Substitutions in a nanobody against an Anaerostipes PTS EIIB type-2 domain-containing protein

Target, the Anaerostipes protein or one domain of it: MENKTILVLCGAGFATSTVGAKMCEDVCKELGIKGNVQKRPATQGKTAIKQLEPDAILLMAKITLDFGDIPVVNGIPLITGRGKDEVRKNLKEVLSK

Starting nanobody (numbered sequentially along the chain, as is the target): QVQLVESGGGLVQAGGSLRLSCAVSGRTFSTYNMGWFRQAPGKEREFVAGIAYFGSPTYVADSAKGRFTISRDNAKNSVYLQMDSLKPEDTALYYCAASASRIWSGPSSEDYYDYWGQGTQVTVSS

Co-folded model of the target and the binder:
């Protein structure tokens, strides 16, 4: 069973990162994978990527960053309450590779 | 289907700047991840830059990092490549590409993209 590191990038409020992190943890459990879910402010995204070398990123804030080829899932729908099912589906696709 | 039309190519002196545009047909532009690739004569086509449909993730190839900037304008159904500090090595046919994927994963690979433009020529003279 492979360990996966997931970076959740959020805005100034920690509440949005908690919602995103919970979704990542639930998906990891559903897929039977060992997920290392890390939360960081979006403004520190560049440094966090270098330090953690994540397998996937969940964006909970609109910030333009160069993520290279690292898989990124749009997490904004979790905040608005619309499209939660799409976010879950996309996370499953990224993490089940 | 979806059509992509590049423009803004031309001849420019080394050190100069050029802005490429790619217009995308249809009402679905806001759902596409967009990329720029280039192909010099006799070489393989290579990734230059990409931007996700939701505008946050970008990726700029190492050879262009710090010099090229990708952006999008959903109101104009367009993606742009701002090229500064141009070098003769940047001479190539530049292609716009689009992906309907809902995930930003492997945007530097040609296989990520479903639709391609015909290209616009950029020539950088020394």
């Amino acid at each position: 069973m492979e360990n996966k590191t997931i970076l959740v990038l959020c805005g100034a409020g920690f509440a949005t990162s908690t919602v995103g992190a919970k979704m990542c943890e639930d998906v990891c459990k559903e897929l039977g994978i060992k997920g290392n879910v890390q939360k960081r402010p979006a403004t520190q995204g560049k440094t966090a990527i270098k330090q953690l070398e994540p397998d996937a990123i969940l964006l909970m804030a609109k910030i333009t960053l160069d993520f290279g080829d690292i898989p990124v899932v749009n997490g904004i729908p979790l905040i608005t309450g619309r499209g939660k099912d799409e976010v879950r589906k996309n996370l499953k696709e990224v993490l089940s590779k | 289907q979806v059509q992509l039309v590049e423009s803004g190519g031309g001849l420019v002196q080394a050190g100069g700047s050029l802005r490429l545009s790619c217009a995308v047909s249809g009402r679905t532009f806001s759902t596409y991840n967009m990329g720029w690739f280039r192909q010099a004569p006799g070489k393989e086509r290579e990734f230059v830059a990409g931007i996700a449909y939701f505008g946050s993730p970008t990726y700029v190839a190492d050879s262009a990092k710090g010099r090229f900037t990708i952006s999008r304008d959903n109101a104009k159904n367009s993606v742009y490549l701002q090229m500064d500090s141009l070098k003769p090595e940047d001479t190539a046919l530049y292609y716009c590409a689009a992906s309907a994927s809902r995930i930003w994963s492997g945007p530097s690979s040609e296989d990520y993209y479903d639709y391609w433009g015909q290209g616009t020529q950029v020539t950088v003279s020394s």

All structures and binding effects described here are model predictions, and none is an experimental measurement.

1. The candidate changes R to P at position 102 in CDR3, where the arginine forms a salt bridge with target E86. In essence, predicted binding stays where it is, and the starting design remains the parent sequence. Proline gives up the charge pair and rests against target N90, suggesting that the bridge is dispensable or the new contact offsets it.

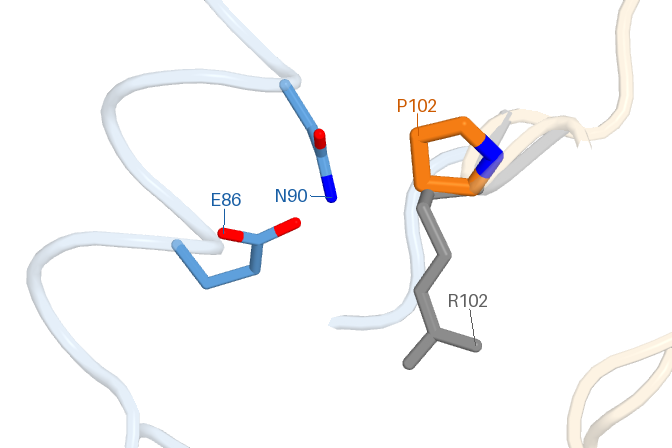
R to P at position 102 near target E86 and N90, with the old side chain gray, the new one orange and target residues blue. Throughout, dashed lines are the polar contacts of just the one model drawn; the discussion ignores those that don't recur across predictions.

2. Three substitutions come together: T to S at position 58, I to L at position 103 and P to L at position 107. Binder T58 (CDR2) hydrogen-bonds to the backbone of target L65 and F67; in CDR3, I103 lies against target N90, E93 and V94, and P107 against target D69. Of the two, the parent sequence is by far the better predicted binder. The variant cannot be placed reliably, and no single substitution can be blamed.

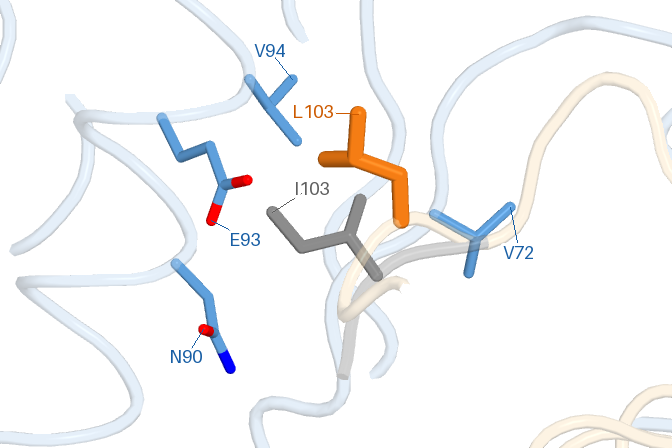
I to L at position 103, with target V72, N90, E93 and V94.

3. The candidate changes F to Q at position 54 in CDR2, where the ring contacts target L59 and N74. The predicted consequence is greatly weakened binding. No dependable bound structure emerges. A flexible, polar glutamine probably cannot replace a broad nonpolar ring against these target strands.

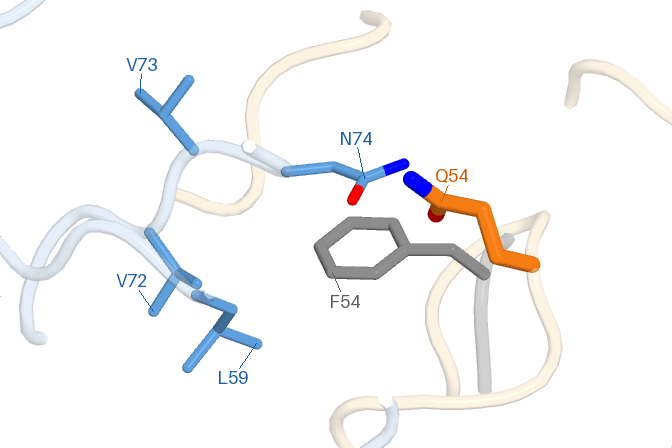
F to Q at position 54, with target L59, V72, V73 and N74.

4. The candidate combines S to P at position 56 with G to A at position 106. Binder S56 (CDR2) hydrogen-bonds to the backbone of target I63 and L65, while G106 (CDR3) only grazes target D69. The predicted outcome is a gain in binding, and this becomes the parent sequence. P56 lies along target K62, I63 and T64, and A106 forms a backbone hydrogen bond with target D69. Binder F54 gains target V72, while P57 loses target L59 and V72. Both substitutions may steady their loops by restricting the backbone, but their contributions cannot be separated.

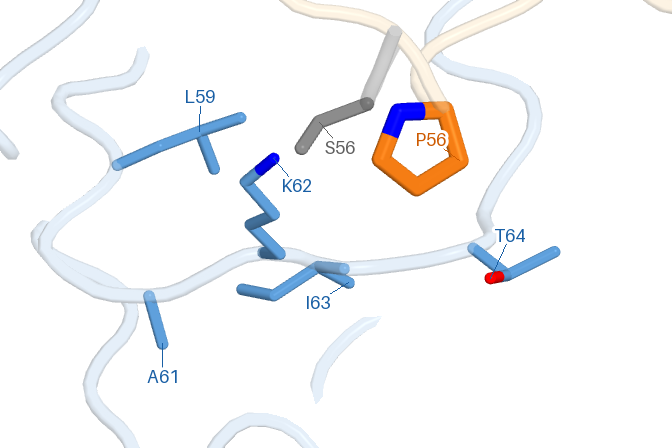
S to P at position 56, with target L59, A61, K62, I63 and T64.

5. The substitutions are Y to S at position 59, I to F at position 103 and P to I at position 107. Binder Y59 (CDR2) covers target G68 and D69, I103 meets the target helix at N90, E93 and V94, and P107 touches target D69. The variant is predicted to be a much weaker binder than the parent sequence. Its placement is uncertain. As in candidate 2, positions 103 and 107 both change, so a poor fit at either is plausible but unproven.

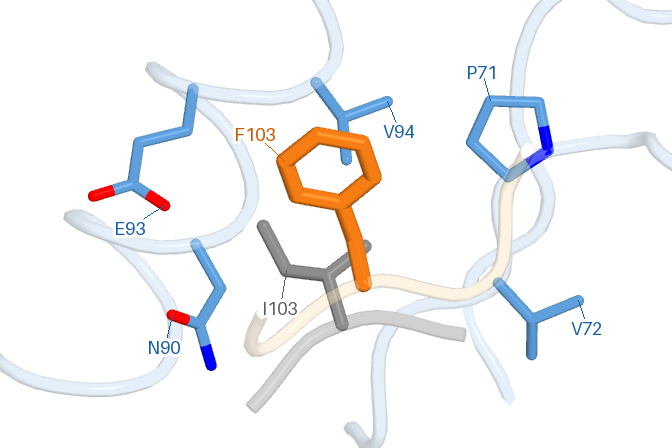
I to F at position 103, with target P71, V72, N90, E93 and V94.

6. The candidate changes N to S at position 33, a CDR1 residue with no lasting target contact. The predicted verdict is detrimental. Serine also stays clear of the target, so contacts do not explain the result; asparagine may support the neighboring loops.

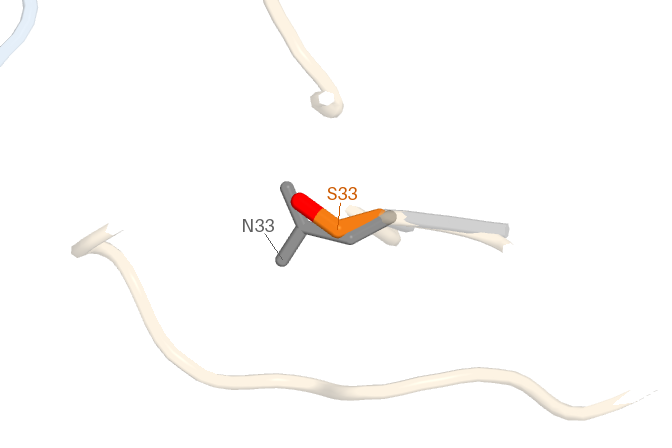
N to S at position 33, with no target residue near enough to be drawn.

7. The candidate changes Y to D at position 59, replacing the ring that lies on target G68 and D69. This pushes predicted binding upward, and D59 enters the parent sequence. The aspartate makes no persistent contact. Binder G55 gains a hydrogen bond to target K62 and P57 regains target L59, while F54 loses target V72 and T58 loses its backbone pairing with target L65 and F67. The benefit may come from CDR2 settling differently, since an acid is no obvious match for this acidic target loop.

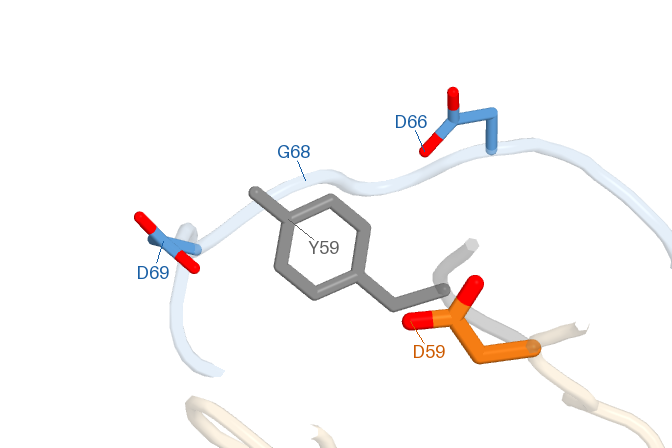
Y to D at position 59, with target D66, G68 and D69.

8. The candidate changes S to R at position 105 in CDR3, where serine touches target P71. Of the two, the variant is the better predicted binder, and it becomes the parent sequence. Arginine keeps that contact; binder T58 gains a hydrogen bond to target T64, and G55 loses its bond to target K62. A positive charge near target D69 may help, although no salt bridge appears.

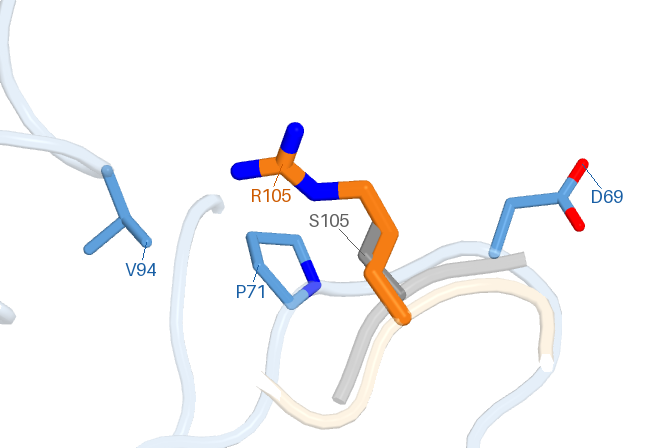
S to R at position 105, with target D69, P71 and V94.

9. The candidate pairs P to G at position 56 with A to E at position 100. Binder P56 now contacts target K62, while A100 (CDR3) has no stable target contact. The predicted consequence is weakened binding. G56 merely brushes target I63, T64 and L65, and E100 finds no partner. Binder K65 gains a salt bridge with target D66, but binder D59 also comes close to that like charge. A looser CDR2 or the added acid could be responsible.

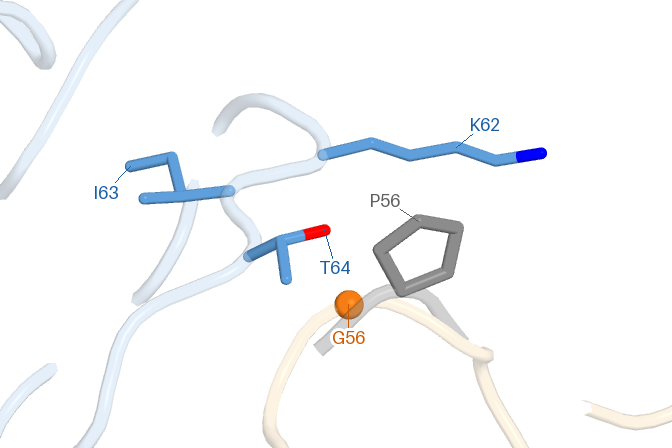
P to G at position 56, with target K62, I63 and T64.

10. The candidate changes R to L at position 105, where arginine rests on target P71. The predicted outcome is a large loss of binding. Leucine still touches target P71, so the contacts offer no explanation. A branched, nonpolar side chain may suit the nearby charged target residues less well than arginine does.

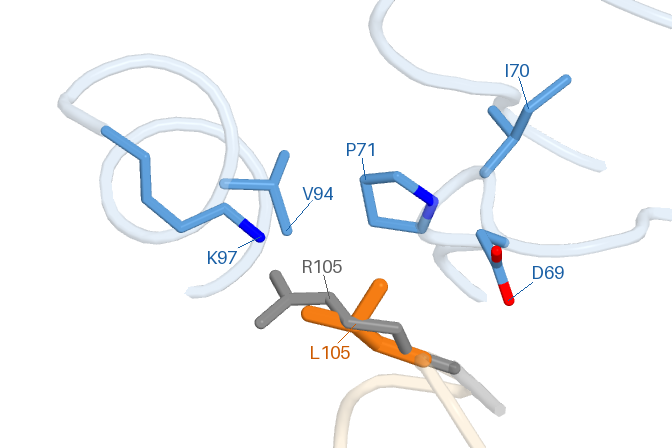
R to L at position 105, with target D69, I70, P71, V94 and K97.

11. Two starting residues return, through R to S at position 105 and A to G at position 106. Binder R105 contacts target P71, and A106 at this stage only skims target D69. The variant is predicted to be a weaker binder than the parent sequence. S105 retains target P71, while G106 has no consistent contact. The result agrees with the benefit of arginine in candidate 8, leaving the share of alanine unresolved.

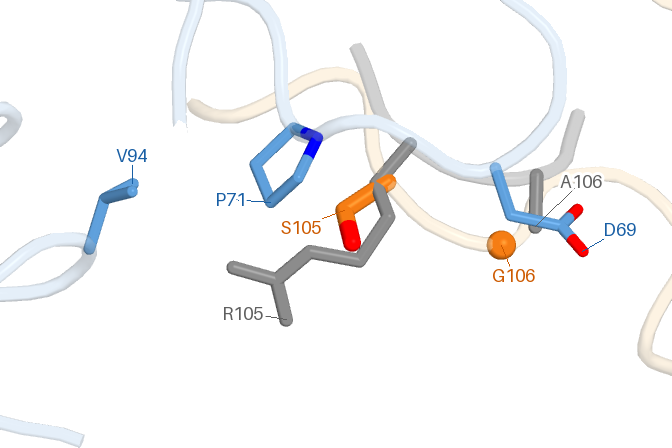
R to S at position 105 and A to G at position 106, with target D69, P71 and V94.

12. The candidate combines F to N at position 54 with P to H at position 57. Binder F54 touches target N74, and P57 sits against target L59 and F67. The predicted verdict is strongly detrimental. No trustworthy binding position is found. Both substitutions bring polar groups to a largely nonpolar patch, a likely mismatch in light of candidate 3.

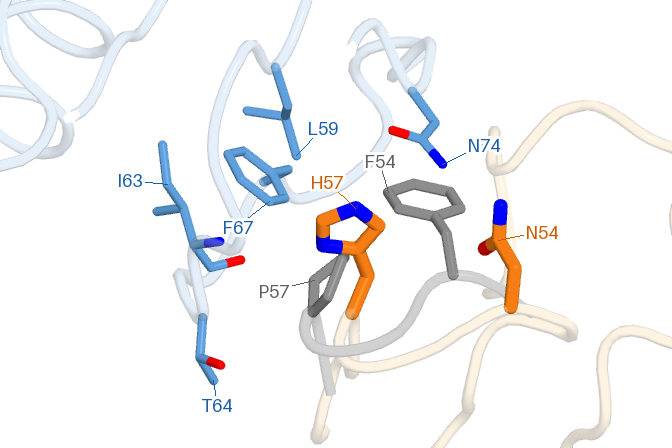
F to N at position 54 and P to H at position 57, with target L59, I63, T64, F67 and N74.

13. The substitutions are F to A at position 54, P to G at position 56 and I to L at position 103. Binder F54 contacts target N74, P56 contacts target K62, and I103 contacts target P71, N90 and V94. Together they push predicted binding sharply downward. The complex is too uncertain to interpret. Losing the ring might suffice, but the other substitutions also occur in earlier unfavorable combinations.

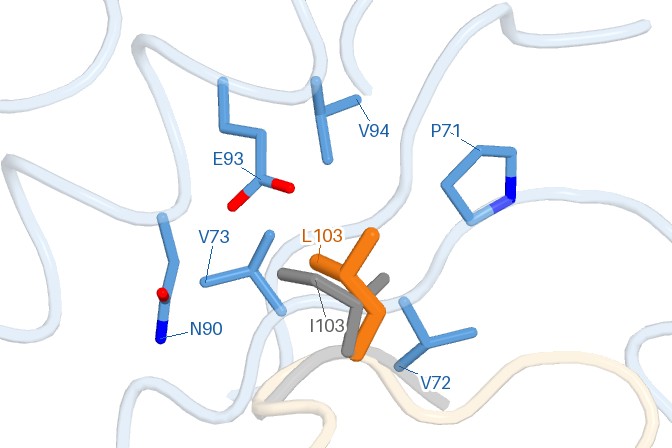
I to L at position 103, with target P71, V72, V73, N90, E93 and V94.

14. The candidate joins F to Q at position 54 with R to A at position 102. Binder F54 lies against target N74, and R102 pairs with target E86. Of the two, the parent sequence is predicted to bind far better. The variant has no well-defined placement. Q54 is the likelier cause, since it has this effect alone in candidate 3, whereas candidate 1 tolerates losing the arginine.

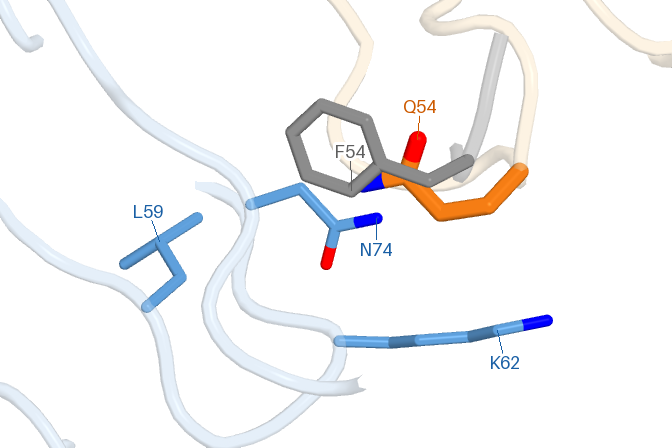
F to Q at position 54, with the variant laid onto the earlier design's pose beside target L59, K62 and N74.

15. The candidate changes D to Y at position 59, where aspartate holds no regular target contact. The predicted consequence is much weaker binding. Tyrosine meets target D66 and G68, and binder K65 gains a salt bridge with target D66. Binder T58 loses its bond to target T64, and I103 trades target P71 for E93. Despite its new contacts, the ring may fit poorly with this arrangement of CDR2.

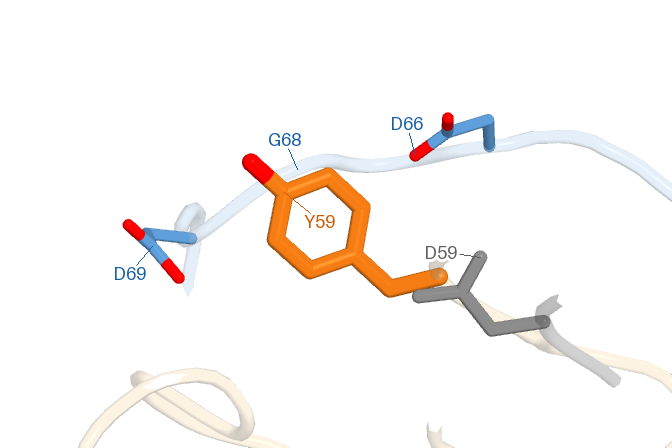
D to Y at position 59, with target D66, G68 and D69.

16. The substitutions are P to A at position 57, D to Y at position 59 and D to S at position 111. Binder P57 contacts target L59 and F67; neither D59 nor D111 (CDR3) engages the target steadily. The predicted outcome is a gain in binding, and all three enter the parent sequence. The nanobody shifts: A57 keeps target F67, Y59 covers target G68 and D69, and F54 gains target L59, V72 and V73. S111 makes no lasting contact. Since tyrosine alone is unfavorable in candidate 15, its value evidently depends on A57, S111 or both. Alanine may let CDR2 reseat, and removing an acid may ease repulsion from the target.

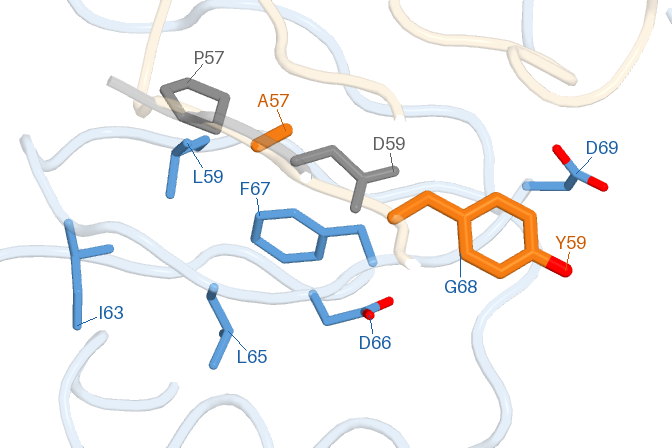
P to A at position 57 and D to Y at position 59, with target L59, I63, L65, D66, F67, G68 and D69.

17. The candidate pairs T to A at position 58 with Y to P at position 59. Binder T58 hydrogen-bonds to the backbone of target L65, D66 and F67, and Y59 lies over target G68 and D69. The variant is predicted to be a weaker binder than the parent sequence. In a shifted complex, A58 only lightly touches target T64 and L65, P59 meets target L65 and D66, and F54 loses target V72 and V73. Removing the threonine hydroxyl or constraining the adjacent backbone could disrupt the pairing with this target loop.

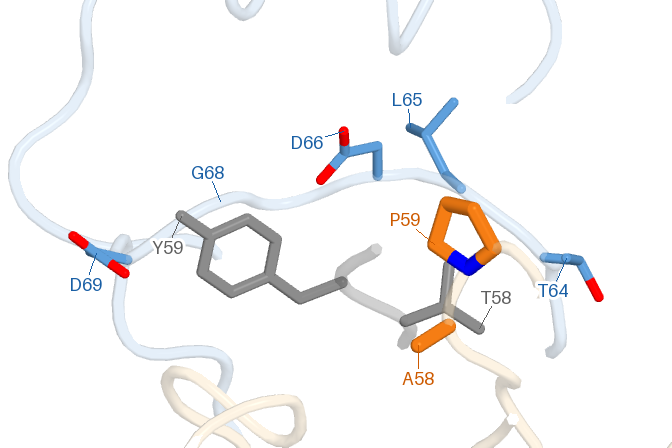
T to A at position 58 and Y to P at position 59, with target T64, L65, D66, G68 and D69.

18. The candidate changes S to R at position 108 in CDR3, where serine hydrogen-bonds to target D69 through both backbone and side chain. The predicted verdict is strongly detrimental. Arginine forms a salt bridge with target D69, but binder W104 loses its hydrogen bond to target G68, A106 loses its bond to target D69, and R105 leaves target P71. The long side chain probably displaces CDR3, costing more than the charge pair returns.

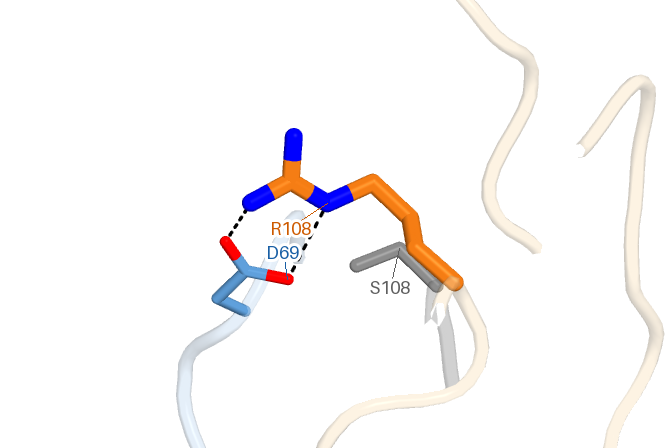
S to R at position 108, with target D69.

19. The substitutions are G to N at position 55, R to G at position 105 and S to G at position 108. Binder G55 (CDR2) pairs with the backbone of target I63, R105 contacts target P71, and S108 hydrogen-bonds to target D69. Overall, they push predicted binding far downward. No credible bound structure results. The glycines remove useful side chains and may loosen CDR3, while asparagine may crowd CDR2; these effects are not isolated.

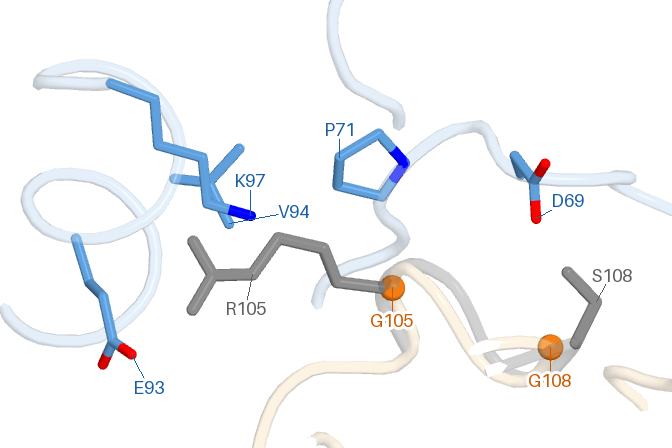
R to G at position 105 and S to G at position 108, with target D69, P71, E93, V94 and K97.

Candidate 16 is the best design overall, with a confidently modelled interface and far better predicted binding than the start. It carries P56, A57, R105, A106 and S111, with the original Y59 restored.

Final sequence: QVQLVESGGGLVQAGGSLRLSCAVSGRTFSTYNMGWFRQAPGKEREFVAGIAYFGPATYVADSAKGRFTISRDNAKNSVYLQMDSLKPEDTALYYCAASASRIWRAPSSESYYDYWGQGTQVTVSS

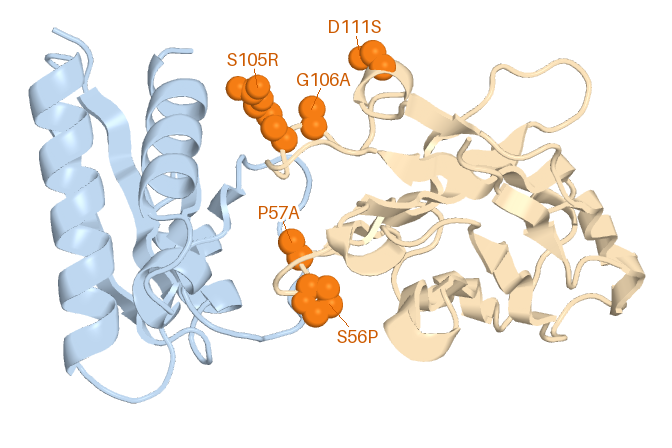
The whole final complex, with the target pale blue, the binder pale orange and side chains that differ from the start as orange spheres.

The predictions favor a binder that holds the target loop from I63 to P71 with both CDR2 and CDR3, relying heavily on backbone hydrogen bonds. In CDR2, they favor the nonpolar ring of F54 against target L59 and V72 to N74, and compact G55, P56, A57 and T58 along the loop. Position 59 depends on context, with aspartate preferred until A57 and S111 accompany tyrosine. In CDR3, they favor arginine at position 105 beside target P71 and a small hydrogen-bonding serine at position 108 against target D69, with A106 and P107 between them.

Binder I103 meets the target helix and appears worth retaining, though it is never changed alone. Binder Y53 and W104, which bond to target N74 and V72, and framework V60 and K65, which engage target D66, also carry the interface but are untested. The salt bridge from binder R102 appears replaceable. The predictions argue against polar or small residues at position 54, leucine at position 105, serine at position 33, and a long side chain at position 108, even one that makes a salt bridge.